# Mutational analysis of a minibinder against a CdiI immunity protein

The target was a CdiI immunity protein domain-containing protein from Acidobacteriota.

Target sequence: MLKRRAAVKKRYGRFFDQVSEILFRNDPIGINFEDNTDEYEPEVETILPRLSECNSHEDVLLVVHEEFRKWFNGDAGPRTNYTRISQEIWDAWQRSELKSKTWQ

Starting minibinder sequence: MKEKLLLKRGGFEVYLISEIDDYVNLRIQKGKNIYAYVRIRKDGTVIAFPKDPDAKGKDKKSVLKEIFAIFSEEELIEAVKAQ

Folding the sequences together gives this model.
Amino acid sequence: MLKRRAAVKKRYGRFFDQVSEILFRNDPIGINFEDNTDEYEPEVETILPRLSECNSHEDVLLVVHEEFRKWFNGDAGPRTNYTRISQEIWDAWQRSELKSKTWQ
Amino acid sequence: MKEKLLLKRGGFEVYLISEIDDYVNLRIQKGKNIYAYVRIRKDGTVIAFPKDPDAKGKDKKSVLKEIFAIFSEEELIEAVKAQ
């Protein structure tokens, strides 16, 4: 059942697809194959809810690496493999309207 | 998060490496060389992601053919259910 992914996609809208594209393009696990552009969506759905806790790109780096460790254990590799990914996600997060929680 | 050996055949090993939400994530390897990751959903959907196992430019379609000649999709699903 993909109810969690659908709920996360609804809450985060276009931002979900932006993060999914960042992960696909950088391919930290090396699983790109043919046209599997949605390959990292399971990781996106566990990363996005944690972004409201982040106050810097370094916080995003820790979150992203931790989530990849949960999915892939040691195969996730060292944290430094995720530096570019976390910078791109942080930049996109700061541009999004989702960062502000005070409007709720 | 302890990995669990599910199957071993012809020098290949299949490990369950994570279970998150509706997904089971498997790694298929020969020795230290990772040949593929396989995600299995509770509905029986199987998605395989071949690797270049020793970084020598091995064709990923050939890697998939090799793996599925050893372990069928049905066999992988049954191994997950039996654990």

Every structure and effect reported here rests on a computer prediction of the complex, and none was measured.

## K60A

K60A, in the binder's first helix, was predicted to weaken binding relative to the starting design. The lysine had hydrogen bonded to the backbone of target G30 and N32 while resting against F33. Alanine still touched F33 but had no side-chain donor for those bonds. Binder L64 also lost contact with target F33, and binder E3 lost its hydrogen bond to target N73. The long lysine probably helped tie the helix to the target loop around F33.

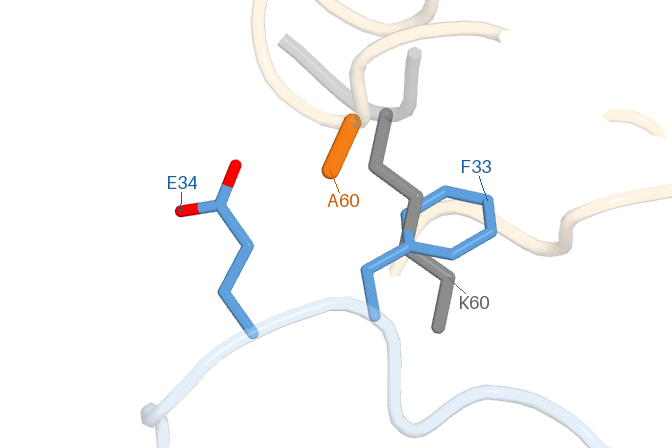
K60A near target F33 and E34, with the old binder overlaid on the new pose, the old side chain in gray, the new one in orange and target residues in blue. Dashes in these pictures mark polar contacts in a single prediction; only those that persist from model to model count as bonds in the text.

## E3D

The loop mutation E3D, near the binder's N terminus, was computed to be unfavorable. Aspartate kept both the negative charge and the hydrogen bond to target N73, so the local contacts did not explain the result. The only loss was elsewhere, in the hydrogen bond from binder R39 to the backbone of target E39.

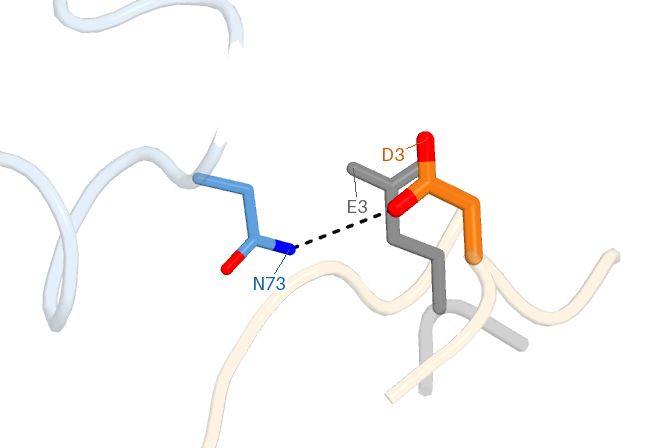
E3D shown with target N73.

## R41T

R41T, in the binder's fourth strand, was predicted to be tolerated, with no clear change in binding. Arginine had lain against target L2, whereas the shorter threonine made no stable contact with the target. The L2 contact therefore appeared to contribute little. Without a gain, the mutation was not carried forward.

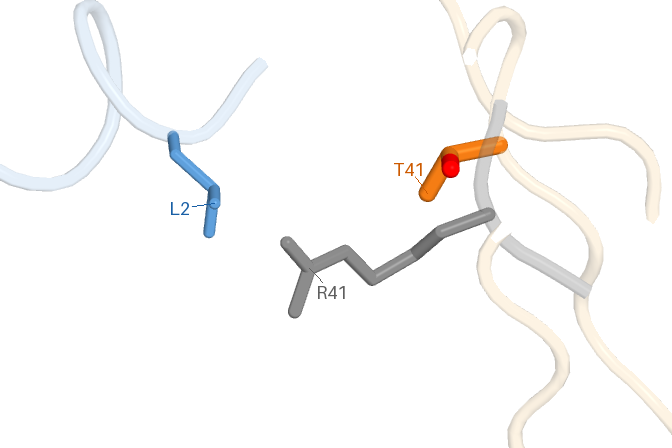
R41T shown with target L2.

## K51Q

The design carrying the loop mutation K51Q was predicted to bind about as well as the starting design. Lysine had hydrogen bonded to the backbone of target I29, and glutamine bonded to that of neighboring G30 instead. Binder N25 also gained contact with target W71. A neutral donor evidently could stand in for the charged one, but the starting design remained the current lead.

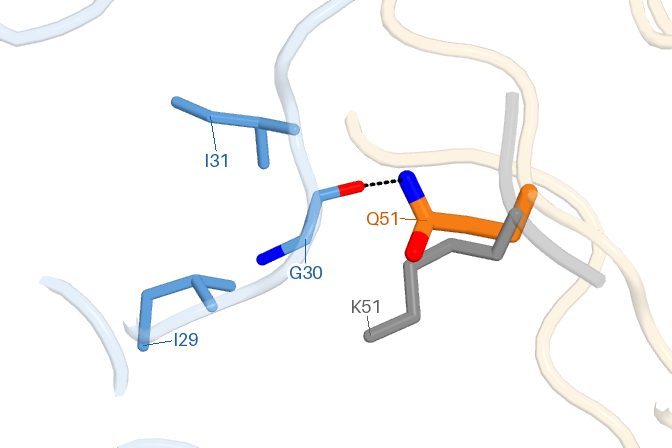
K51Q beside target I29, G30 and I31.

## F49T

In the binder's fifth strand, F49T was predicted to impair binding. Phenylalanine had packed against target I31 and E39. Threonine retained both contacts and added a hydrogen bond to E39, while binder K56 formed a salt bridge with target D27.

The binder's first helix, however, lost three interactions: K60 with the target N32 backbone, K61 with target E34 and L64 with target F33. The aromatic ring may have supported the fit against this target loop in a way that a small polar residue could not.

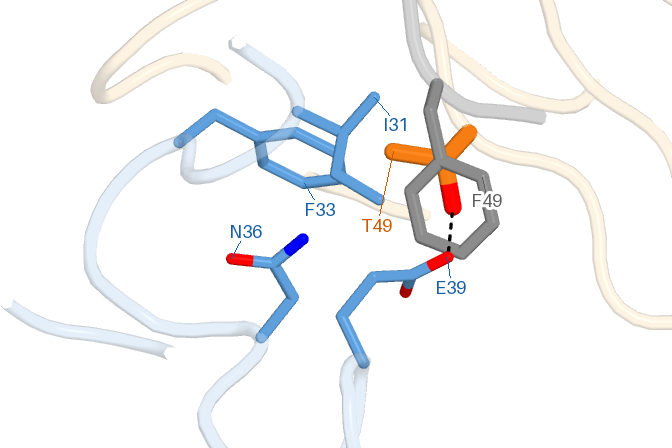
F49T with target I31, F33, N36 and E39.

## D21L

D21L, in the loop between the binder's second and third strands, was predicted to improve binding. Aspartate had formed a salt bridge with target R4 but also sat close to the like charge of E45. Leucine gave up the salt bridge and packed against target R4, E45, T46 and W71. Elsewhere, binder N25 gained contact with target W71, and binder R39 lost its hydrogen bond to the target E39 backbone.

Filling this site and removing the repulsion apparently outweighed the lost ion pair. The D21L design became the current lead.

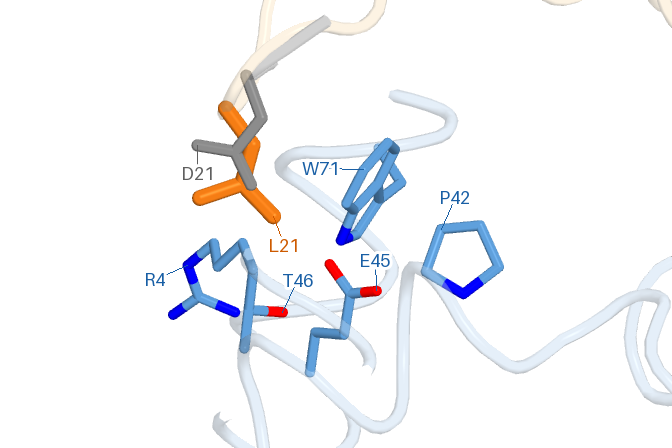
D21L among target R4, P42, E45, T46 and W71.

## L21A

L21A, at the same loop position, was predicted to be highly damaging relative to the new lead. Alanine kept none of leucine's contacts with target R4, E45, T46 and W71, and formed no lasting ones of its own. Because alanine is also uncharged, avoiding repulsion from E45 was evidently not enough. The site seemed to need a side chain large enough to occupy it, and leucine was retained.

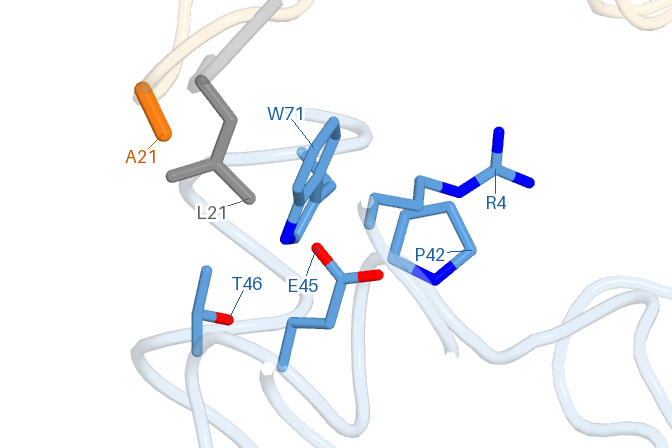
L21A with target R4, P42, E45, T46 and W71.

## E3G

The design with E3G in the N-terminal loop was predicted to bind worse than the current lead. Glycine lacks a side chain, and the hydrogen bond to target N73 disappeared. Distant contacts shifted too: binder K60 exchanged its bond to target N32 for a backbone hydrogen bond to E34, binder K61 let go of target F33 and E34, and binder D59 came near the like charge of target E34. A new bond from binder S18 to the target K70 backbone did not compensate.

Both replacements of E3 were thus unfavorable, although aspartate had kept the N73 bond. The full length of glutamate may have mattered as well as the bond itself.

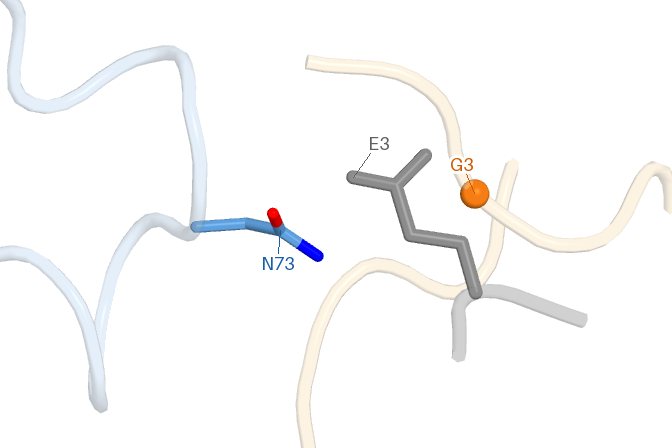
E3G shown with target N73.

## P50L

P50L, in the fifth strand, was computed to be neutral. Proline had rested on target F33, whereas leucine only grazed G30 and I31. Binder D52 gained a backbone-to-backbone hydrogen bond with target G30, and binder R39 regained its bond to the target E39 backbone. In exchange, binder I17 and K60 lost hydrogen bonds to target N73 and N32, respectively, and binder K61 left target F33. These changes may have roughly canceled, and the lead kept its proline.

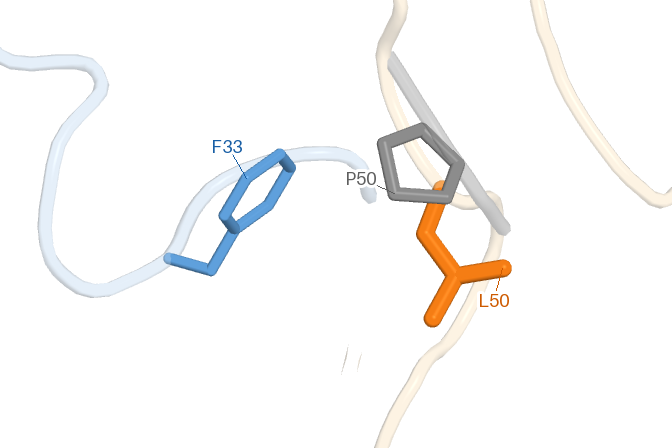
P50L shown with target F33.

## R27L

R27L, in the binder's third strand, was predicted to weaken binding sharply. Arginine had both packed against target D75 and formed a salt bridge with it. Leucine made only marginal contact and offered nothing to pair with the carboxylate. No other contact changed, which pointed to the arginine–aspartate pair as a major contributor. Unlike the salt bridge at binder position 21, this one could not be traded for leucine.

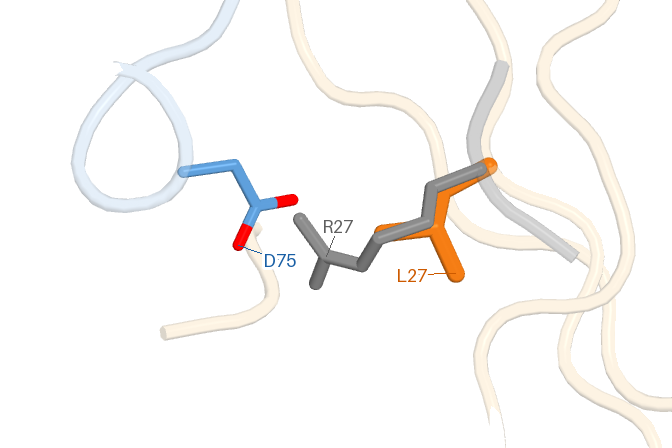
R27L opposite target D75.

## I20T

The second-strand mutation I20T was computed to be unfavorable. Isoleucine had packed against target K70 and W71, and threonine reached only W71. Nearby, binder S18 stopped packing against target W71 and binder Y23 left target P42, while binder K60 again lost its bond to target N32. New hydrogen bonds, from binder M1 to target N73 and binder S18 to target K70, did not offset these losses. A hydroxyl group was probably a poor match for a surface formed by a tryptophan ring and, presumably, the aliphatic part of a lysine.

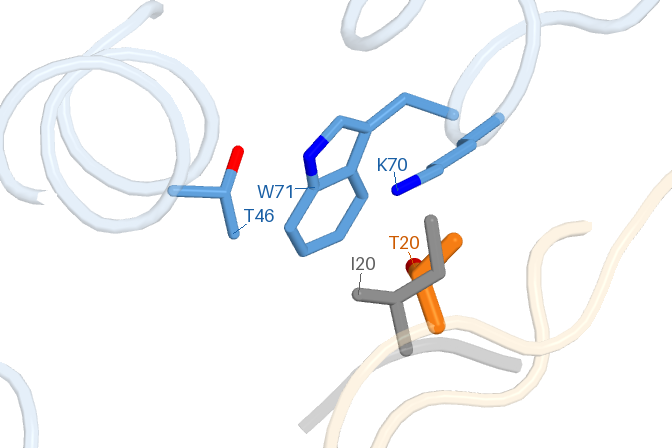
I20T near target T46, K70 and W71.

## K60L

K60L, in the first helix, was predicted to impair binding. Like alanine earlier, leucine stayed against target F33 but could not replace lysine's hydrogen bond to the N32 backbone. Binder K61 lost its contacts with target F33 and E34, and binder L64 also left F33. The sole gain was between binder K51 and target G30. Greater hydrophobic bulk did not rescue the position, suggesting that lysine's amino group was important.

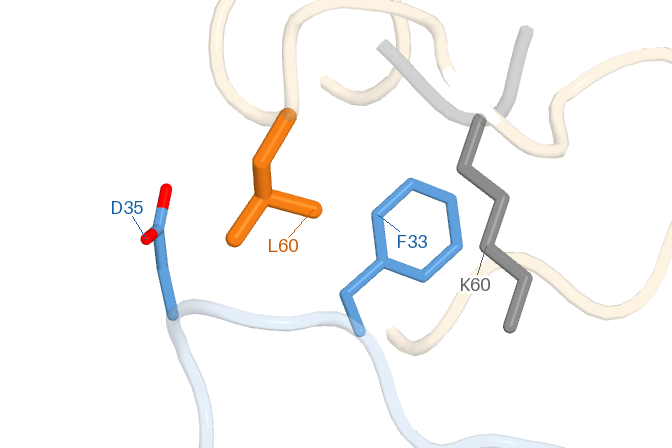
K60L near target F33 and D35, with the old binder overlaid on the new pose.

## I20V

I20V, in the second strand, was predicted to strengthen binding. Valine packed against target K70 and W71 just as isoleucine had, and the only other change was the loss of a hydrogen bond from the binder I17 backbone to target N73. The contacts therefore did not account for the gain.

Valine and threonine are nearly the same size, so their opposite outcomes suggested a preference for a nonpolar side chain, with valine perhaps fitting more easily than isoleucine. This design, carrying I20V+D21L, became the current lead.

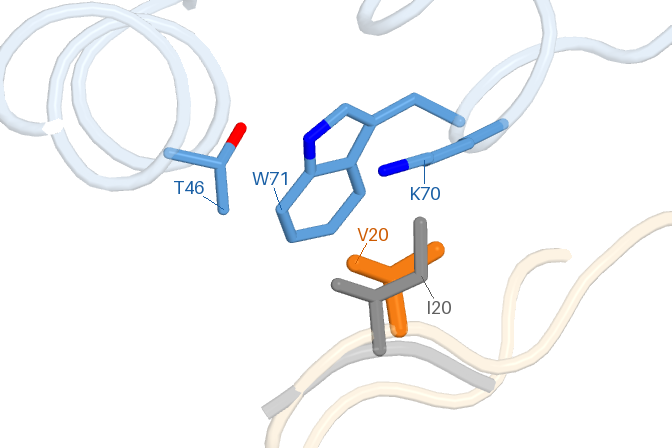
I20V near target T46, K70 and W71.

## L21Q

The loop mutation L21Q was predicted to be tolerated, leaving binding about level with the current lead. Glutamine lost leucine's contact with target E45 but still packed against R4, T46 and W71, and it hydrogen bonded to R4. Binder K51 also gained a bond to the target G30 backbone, and binder K61 packed against target E34.

Taken with the aspartate and alanine results, this suggested that position 21 needed an uncharged side chain with enough reach, though not necessarily a hydrophobic one. Leucine stayed in the lead.

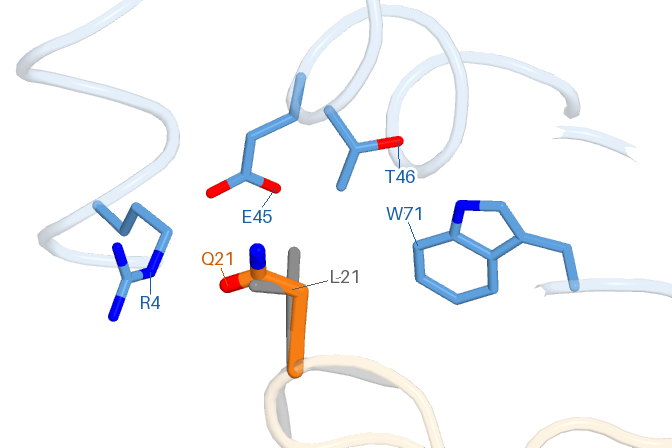
L21Q among target R4, E45, T46 and W71.

## K60A

Introduced this time into the I20V+D21L lead, K60A was again predicted to weaken binding. The helix kept a contact with target F33 through alanine, but the hydrogen bond to the N32 backbone was lost, as was the contact between binder L64 and target F33. All three designs without K60 shared these two losses, supporting a role for the lysine in positioning the helix.

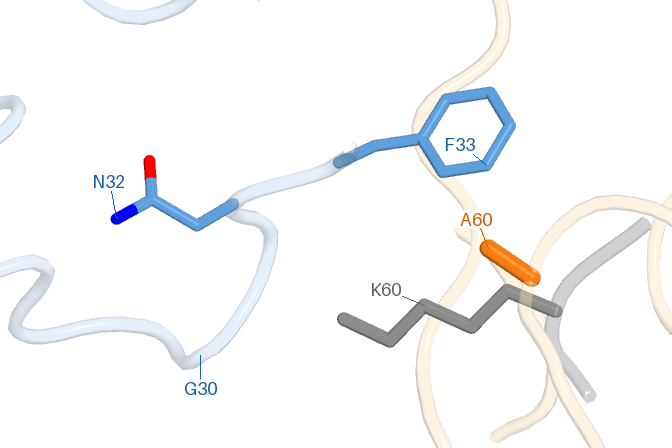
K60A with target G30, N32 and F33.

## I17D

The design with I17D in the second strand was predicted to bind far worse than the current lead. Isoleucine had packed against target F72, whereas aspartate left the ring and hydrogen bonded to N73 through both its backbone and side chain. Binder E3 lost its own bond to target N73, and binder R27 lost both its packing and its salt bridge with target D75.

Binder K51 paired with target D75 instead, and binder K60 regained a bond to the target G30 backbone, but these were insufficient. The new carboxylate probably cost a hydrophobic contact and also disturbed the neighboring ion pair.

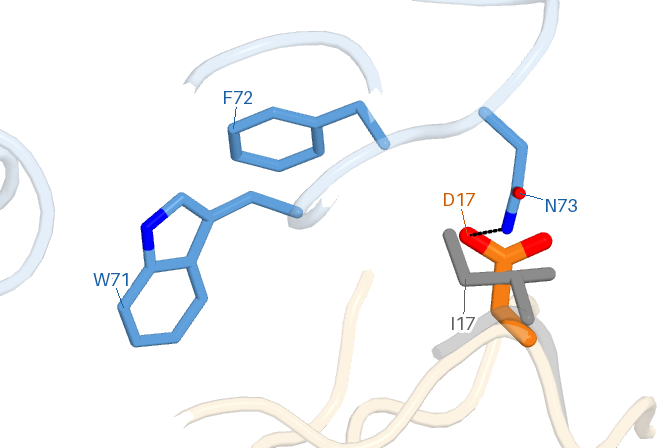
I17D beside target W71, F72 and N73.

## I17Y

I17Y, at the same strand position, was computed to be strongly unfavorable. Tyrosine preserved the contact with target F72, yet the surrounding contacts suffered. Binder E3 lost its bond to target N73, binder S18 no longer packed against target W71, and binder R27 kept its salt bridge with target D75 but stopped packing against it. The larger ring may have crowded these neighbors. Both replacements suggested that isoleucine's compact, nonpolar shape suited the site, and that touching F72 was not sufficient.

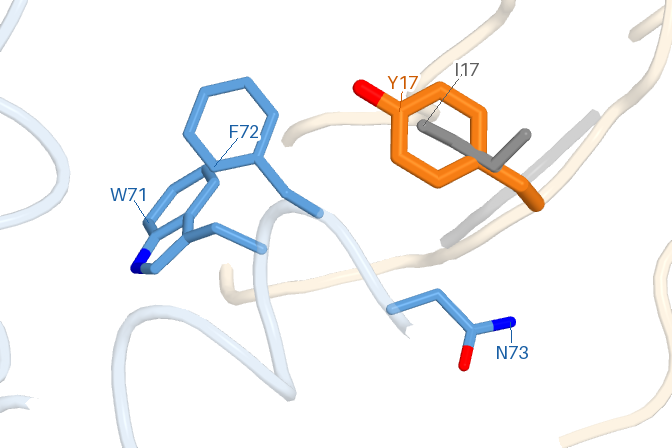
I17Y beside target W71, F72 and N73.

## Y23N

In the third strand, Y23N was predicted to be damaging. Tyrosine had packed against target P42 and W71 and hydrogen bonded to R5, while asparagine retained only the W71 contact. Binder R41 also came close to the like charge of target R5. The shorter amide apparently could not reproduce the combination of a broad ring and a distant hydroxyl, so tyrosine was kept.

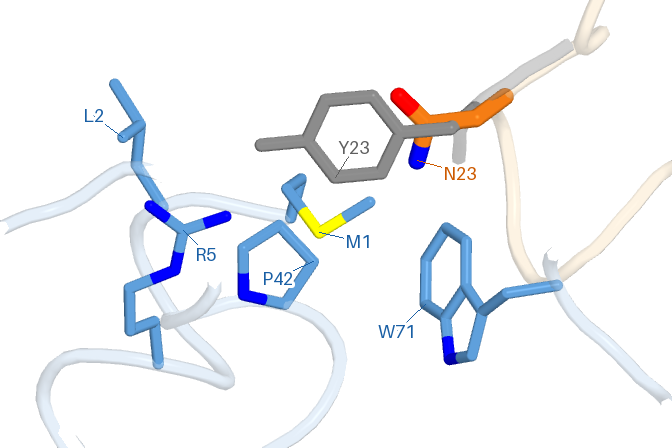
Y23N with target M1, L2, R5, P42 and W71.

## Final design

The best design carried I20V+D21L. It was predicted to bind far better than the starting design, and its interface was modelled with confidence.

Final minibinder sequence: MKEKLLLKRGGFEVYLISEVLDYVNLRIQKGKNIYAYVRIRKDGTVIAFPKDPDAKGKDKKSVLKEIFAIFSEEELIEAVKAQ

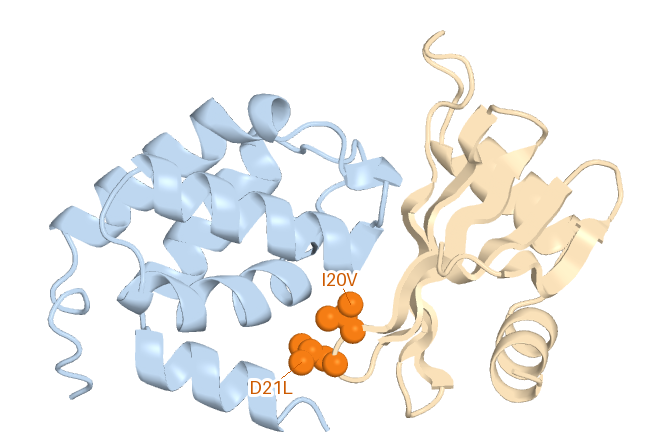
The whole final complex, with the target in pale blue, the binder in pale orange and the side chains that differ from the start as orange spheres.

## What the predictions favor

The predictions favored close, well-sized packing around target W71 and F72. On the binder, this meant isoleucine at position 17, a small nonpolar valine at 20, an uncharged residue with the reach of leucine or glutamine at 21, and tyrosine at 23. They also favored binder R27 paired with target D75 and binder E3 bonded to target N73. Along the target loop from I29 to E34, they favored an aromatic F49 and a hydrogen-bonding K60 on the binder.

Binder positions 41, 50 and 51 each tolerated the one replacement tried. Binder S18, N25, Y37, R39, K61 and L64 also contacted the target in the final model, but they were never mutated, so their individual contributions remained untested.

The predictions argued against an acid near target E45, a very small residue at binder position 21, an acidic or bulky aromatic residue at 17, and small polar residues at 20, 23 or 49. They also disfavored shortening E3 or replacing R27 or K60 with nonpolar side chains. New hydrogen bonds did not make up for lost packing at positions 17 and 49, where the computed penalties came with disturbed contacts elsewhere in the interface.